The starting design is an antibody Fv set against a largely helical face of a Streptomyces SsgA family regulator of sporulation and cell division.

Target: MQLLLGPDEAVPVAGRFSYRSDRPYEVEVAFISRGRTVATWLFARELLLAGLHGEAGEGDVRVWPFRRPGEPRRVHIELSTDDSICELSVRASELTPWLEQTAAIVPPGHEGHYLDLDTHLARLLAGKC

Starting design: VH: EVQLVQSGAEVKKPGESLKISCKGSGYSFKYYSIHWVRQAPGQRLEWMGSINGYNGKPAYNQKFKDRFVFSLDTSVSTAYLQISSLKAEDTAVYYCARILLLYLDYWGQGTTVTVSS VL: DIQMTQSPSSVSASVGDRVTITCSASQGEDNNLNWYQQKPGKAPKLLIYHASSLESGVPSRFSGSGSGTDFTLTISSLQPEDFATYYCQYYDDGSLTFGGGTKLEIK

Every structure and binding outcome here is computed, with nothing measured. Binder residues are marked HC (heavy chain) or LC (light chain), target residues are unmarked, and numbering is sequential along each chain.

CDR-H3 lays aliphatic side chains on L49, L52, H53 and L99. Around it, CDR-H1 meets E46 and E58, CDR-H2 covers E55 to G57, and acidic LC residues pair with R67 and R73.

## Variant 1: CDR-H1

HC Y32→L replaces a tyrosine that rests against E46 and hydrogen-bonds to it. On this prediction, the mutation would leave binding about the same, so the start remains the running best. The leucine settles on L49 and A50, where nonpolar contact may offset the lost bond.

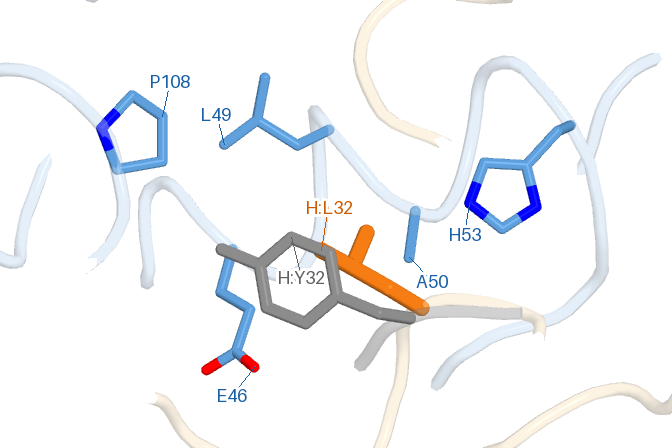
HC Y32→L near E46, L49 and A50, with the old side chain gray, the new one orange and target residues blue. These views use one predicted model apiece and draw its polar contacts as dashes; the discussion ignores those that don't recur across predictions.

## Variant 2: three tyrosines

In HC Y31→L/HC Y106→Q/LC Y91→H, the first tyrosine touches E46 and L47 and hydrogen-bonds to E58, the second grazes H110, and the third brushes L52 and H53. Relative to the running best, the mutations greatly weaken the predicted association. No reliable pose emerges, so contacts cannot explain why.

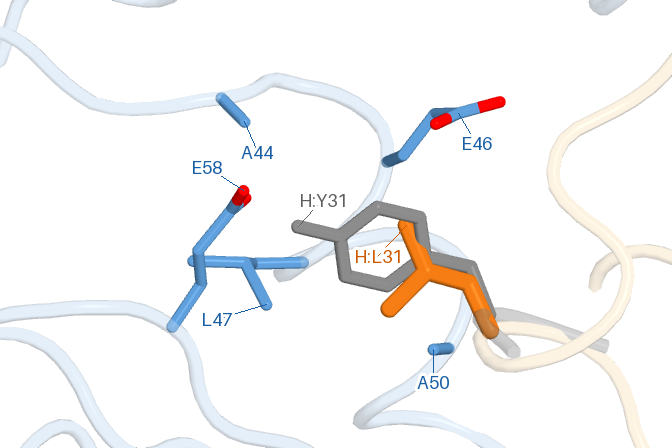
HC Y31→L with E46, L47 and E58.

## Variant 3: CDR-H1 and the LC framework

HC Y31→F/HC S33→R/LC Y49→R removes the hydroxyl bonded to E58, a serine grazing H53 and a ring lying on E100. After these mutations, the binder is expected to show roughly the affinity of the running best, which stays.

HC F31 keeps a ring against E46 and L47, HC R33 bonds to the H53 backbone, and LC R49 forms a salt bridge with E100. Lost contacts with L52 and R67 may cancel these gains.

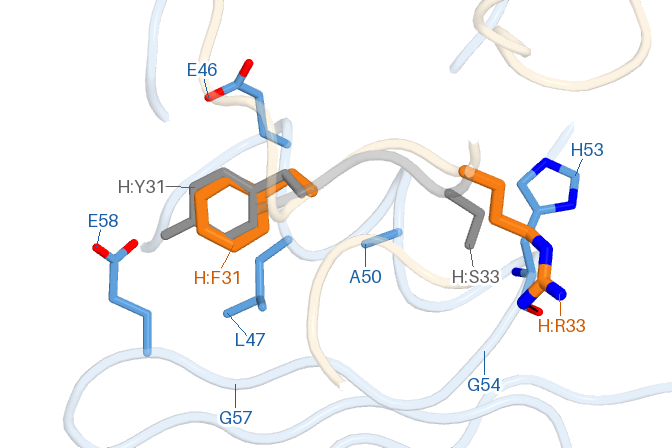
HC Y31→F/HC S33→R with E46, L47, H53 and E58.

## Variant 4: CDR-H1 and CDR-L3

HC S28→D/HC Y32→A/LC S95→G changes two hydrogen-bond partners of E46 and an LC serine with no lasting contact. Were the binder to take these on, the predicted result would be a loss of binding.

The pose shifts, leaving HC D28 skimming P108 and G109, and HC A32 skimming H53. Removing both bonds while bringing an acid near E46 plausibly unsettles the loop.

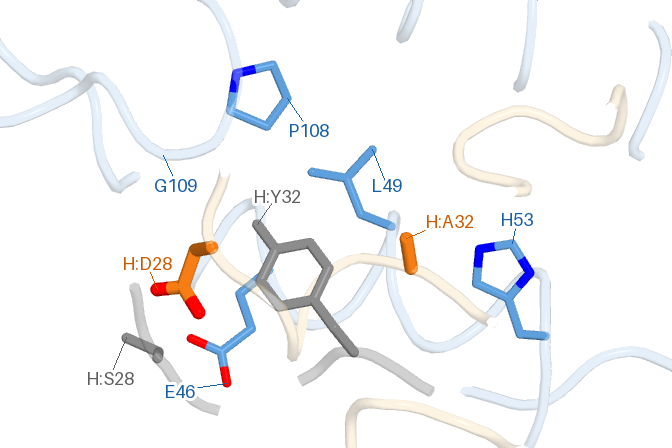
HC S28→D/HC Y32→A with E46, H53, P108 and G109.

## Variant 5: CDR-H1 and CDR-H3

HC Y32→A/HC L100→I/HC L102→G alters the tyrosine on E46, a leucine on L49 and P108, and another on L52. Introduce these and what you get is a steep decline in computed binding. There is no dependable pose to inspect, though trimming two large side chains probably costs packing.

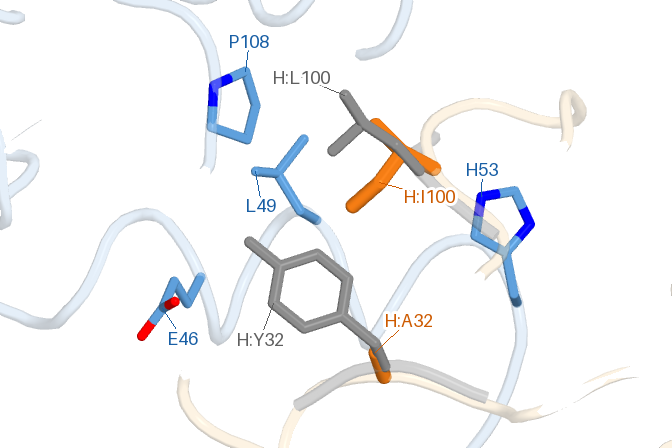
HC Y32→A/HC L100→I with E46, L49 and P108.

## Variant 6: three loops

HC Y31→Q/HC Y54→F/LC D92→Y changes the tyrosine bonded to E58, another that covers E55 to G57 and bonds to R62, and an aspartate paired with R73. On this prediction, binding would be little different, and the running best stands.

HC Q31 touches E46 and bonds to the G57 backbone, while HC F54 preserves the ring's packing. LC Y92 finds no stable partner and LC D93 also loses R73, suggesting that those salt bridges are dispensable or compensated here.

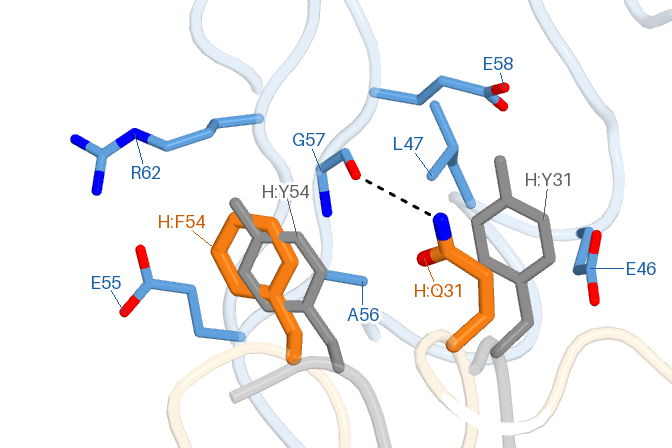
HC Y31→Q/HC Y54→F with E46, A56, G57 and R62.

## Variant 7: CDR-H2 and CDR-L3

HC Y54→F/LC G94→N removes the hydroxyl bonded to R62 and replaces a glycine that has no lasting contact. Relative to the running best, the pair strengthens the modelled association and is carried forward.

HC F54 stays on A56 and G57, while LC N94 lies against H53 and bonds to its backbone. Elsewhere, HC Y32 gains L49 and P108, and HC L102 leaves L52. Since the phenylalanine also appears in a neutral variant, the asparagine is a plausible contributor, but neither is tested alone.

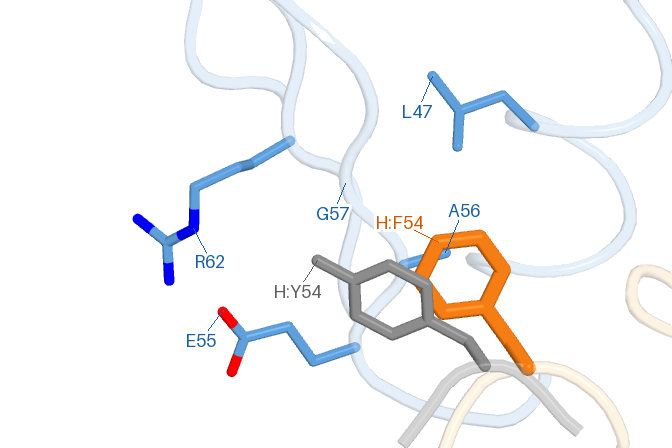
HC Y54→F with A56, G57 and R62.

## Variant 8: CDR-H3

HC L102→Y replaces a leucine that now rests on T96. After this mutation, the binder shows a predicted gain in affinity and becomes the running best.

The tyrosine spans L52, H53 and T96, and HC K30 gains a salt bridge with E58. The larger ring probably fills space that leucine leaves open.

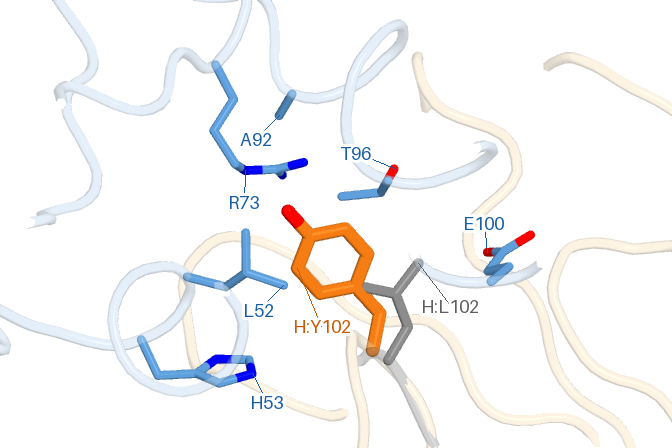
HC L102→Y with L52, H53 and T96.

## Variant 9: partners of E46 and H53

HC S28→R/HC Y32→V/LC N94→S changes both residues bonded to E46, and an asparagine now bonded to the side chain and backbone of H53. Were the binder to adopt them, the modelled result would be weaker binding.

HC R28 pairs with E46 and touches Y25, but HC V32 loses hold of the target and LC S94 keeps only the backbone bond. The new salt bridge apparently cannot make up for the shorter side chains.

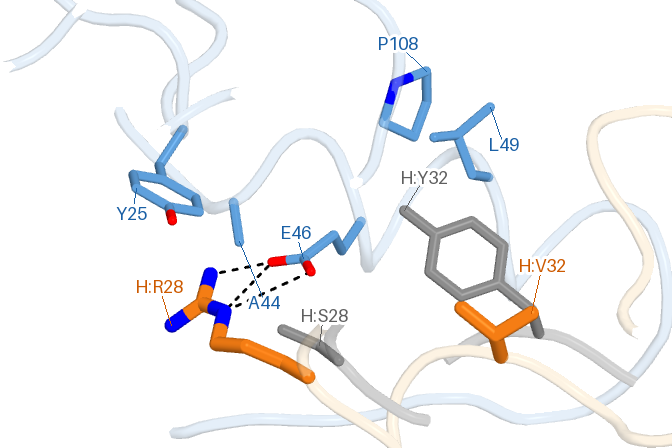
HC S28→R/HC Y32→V with Y25, E46, L49 and P108.

## Variant 10: along CDR-H3

HC I99→M/HC L101→F/HC Y106→P changes an isoleucine on H53, a leucine among L49, L52, T96, L99 and E100, and a tyrosine grazing H110. Introduce these and predicted binding falls sharply.

HC M99 keeps H53, HC F101 adds A103, and HC P106 has no stable contact, but the pose shifts. The ring may be too bulky for its site, or proline may distort the loop's base.

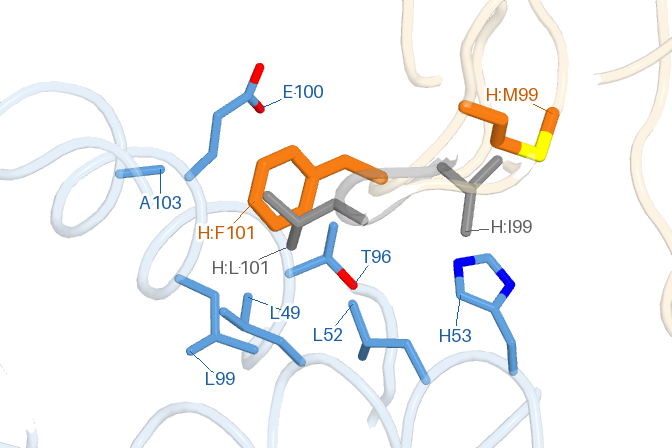
HC I99→M/HC L101→F with L49, L52, H53 and A103.

## Variant 11: all three HC loops

HC S28→Y/HC G53→T/HC L101→I replaces the serine bonded to E46, a glycine without lasting contact, and that same central leucine. On this prediction, the mutations would make binding stronger, and all three join the running best.

HC Y28 lies against Y25 and E46, HC T53 stays unengaged, and HC I101 retains the leucine's contacts. Added aromatic packing could explain the gain, although the effects cannot be separated.

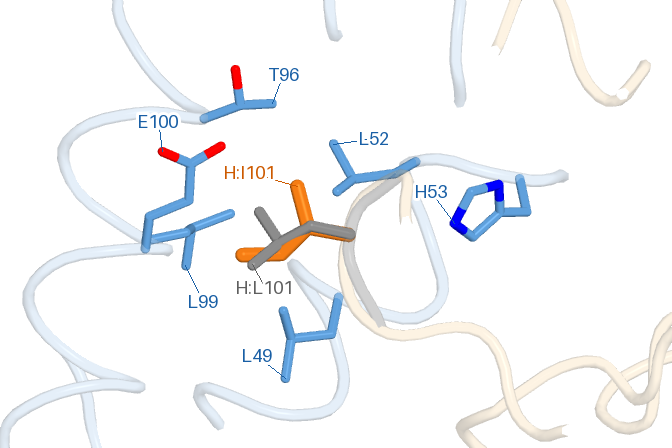
HC L101→I with L49, L52, T96, L99 and E100.

## Variant 12: CDR-H1 and CDR-H2

HC Y32→V/HC S33→L/HC N55→H changes the tyrosine spanning E46, L49 and P108, and residues brushing H53 and E55. Relative to the running best, the computed association is much weaker.

HC L33 and HC H55 now press on H53 and E55, respectively, but HC V32 again disengages. Those additions seem a poor exchange for the tyrosine.

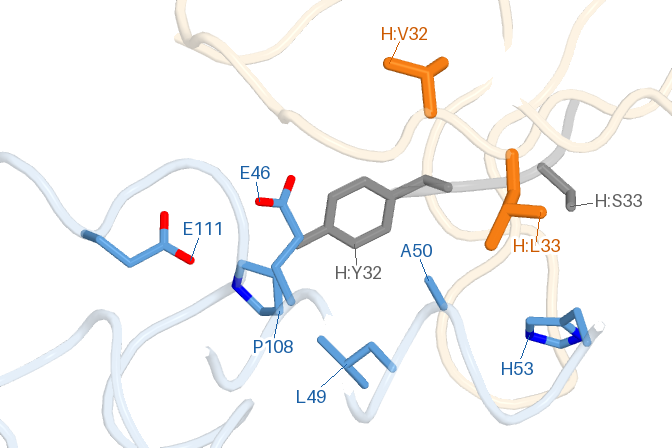
HC Y32→V/HC S33→L with E46, L49, H53 and P108.

## Variant 13: partners of L49

HC Y32→M/HC I101→H replaces that tyrosine and the isoleucine nestled against L49, L52 and L99. After these mutations, the binder is expected to show a large loss in affinity. No trustworthy pose is available, but polar histidine may be ill suited to a site lined with leucines.

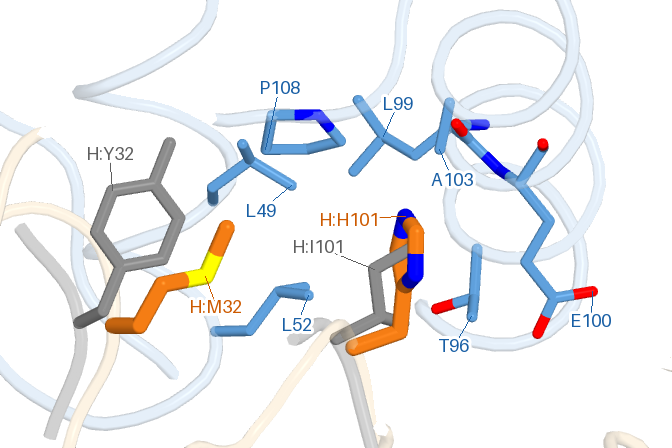
HC Y32→M/HC I101→H with L49, L52, L99 and P108.

## Variant 14: two HC tyrosines

HC Y31→L/HC Y103→D changes a ring contacting E46, A50 and E58, and one just reaching E100. Were the binder to take these on, the predicted result would be a severe loss of binding.

The Fv docks differently, with HC L31 in the L49 and L52 patch and HC D103 paired with R67 and R73. These contacts probably reflect losing the earlier fit.

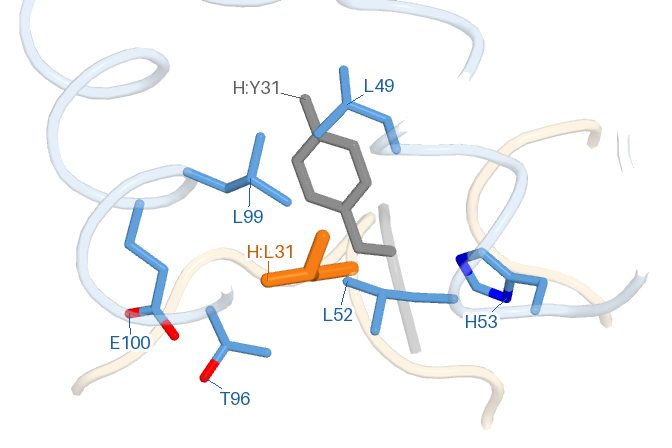
HC Y31→L near L49, L52, T96 and E100, with the old binder laid onto the new pose.

## Variant 15: HC position 102

HC Y102→G removes the ring resting on H53 and T96. Introduce it and what you get is a large drop in modelled binding.

Glycine scarcely reaches H53, and CDR-H1 loses contacts with L49, A50 and E58. The ring likely both fills space and steadies the wider interface.

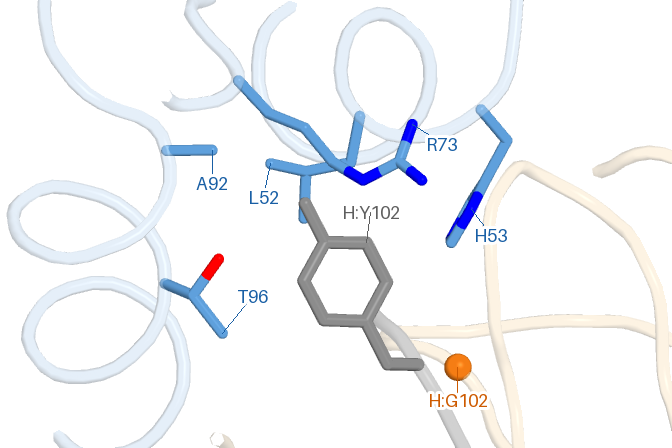
HC Y102→G with L52, H53 and T96.

## What this target wants

The overall best is variant 11, predicted to bind far better than the start. It carries HC S28→Y/HC G53→T/HC Y54→F/HC L101→I/HC L102→Y/LC G94→N.

Final design: VH: EVQLVQSGAEVKKPGESLKISCKGSGYYFKYYSIHWVRQAPGQRLEWMGSINTFNGKPAYNQKFKDRFVFSLDTSVSTAYLQISSLKAEDTAVYYCARILIYYLDYWGQGTTVTVSS VL: DIQMTQSPSSVSASVGDRVTITCSASQGEDNNLNWYQQKPGKAPKLLIYHASSLESGVPSRFSGSGSGTDFTLTISSLQPEDFATYYCQYYDDNSLTFGGGTKLEIK

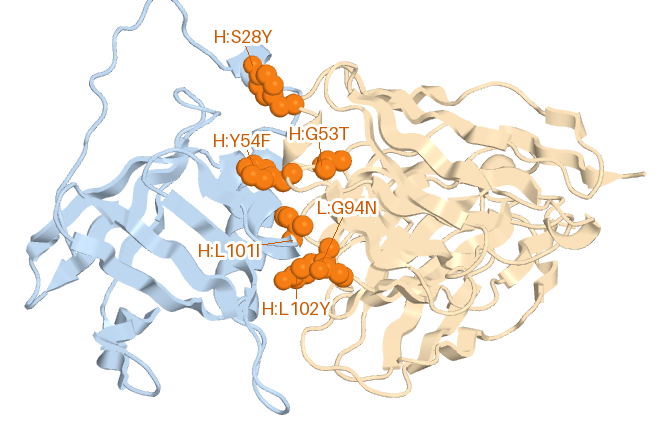
The final complex, with the target pale blue, the binder pale orange and side chains that differ from the start as orange spheres.

The predictions favor a nonpolar center, with leucine or isoleucine at HC 101 against L49, L52 and L99, and HC L100 on L49 and P108. Tyrosine at HC 102, covering H53 and T96, has the clearest support because single mutations test it.

Around this center, they favor tyrosine at HC 32 to reach E46, L49 and P108, although leucine is tolerated in the starting design. The best model also has rings at HC 28, 31 and 54, LC N94 bonding to H53, and LC acids facing R67 and R73. Evidence for these is less direct, and HC 31 accepts phenylalanine or glutamine in combination with other mutations.

The predictions argue against glycine at HC 102. More tentatively, since each comes with other mutations, they disfavor alanine, valine or methionine at HC 32, leucine at HC 31, and phenylalanine or histidine at HC 101.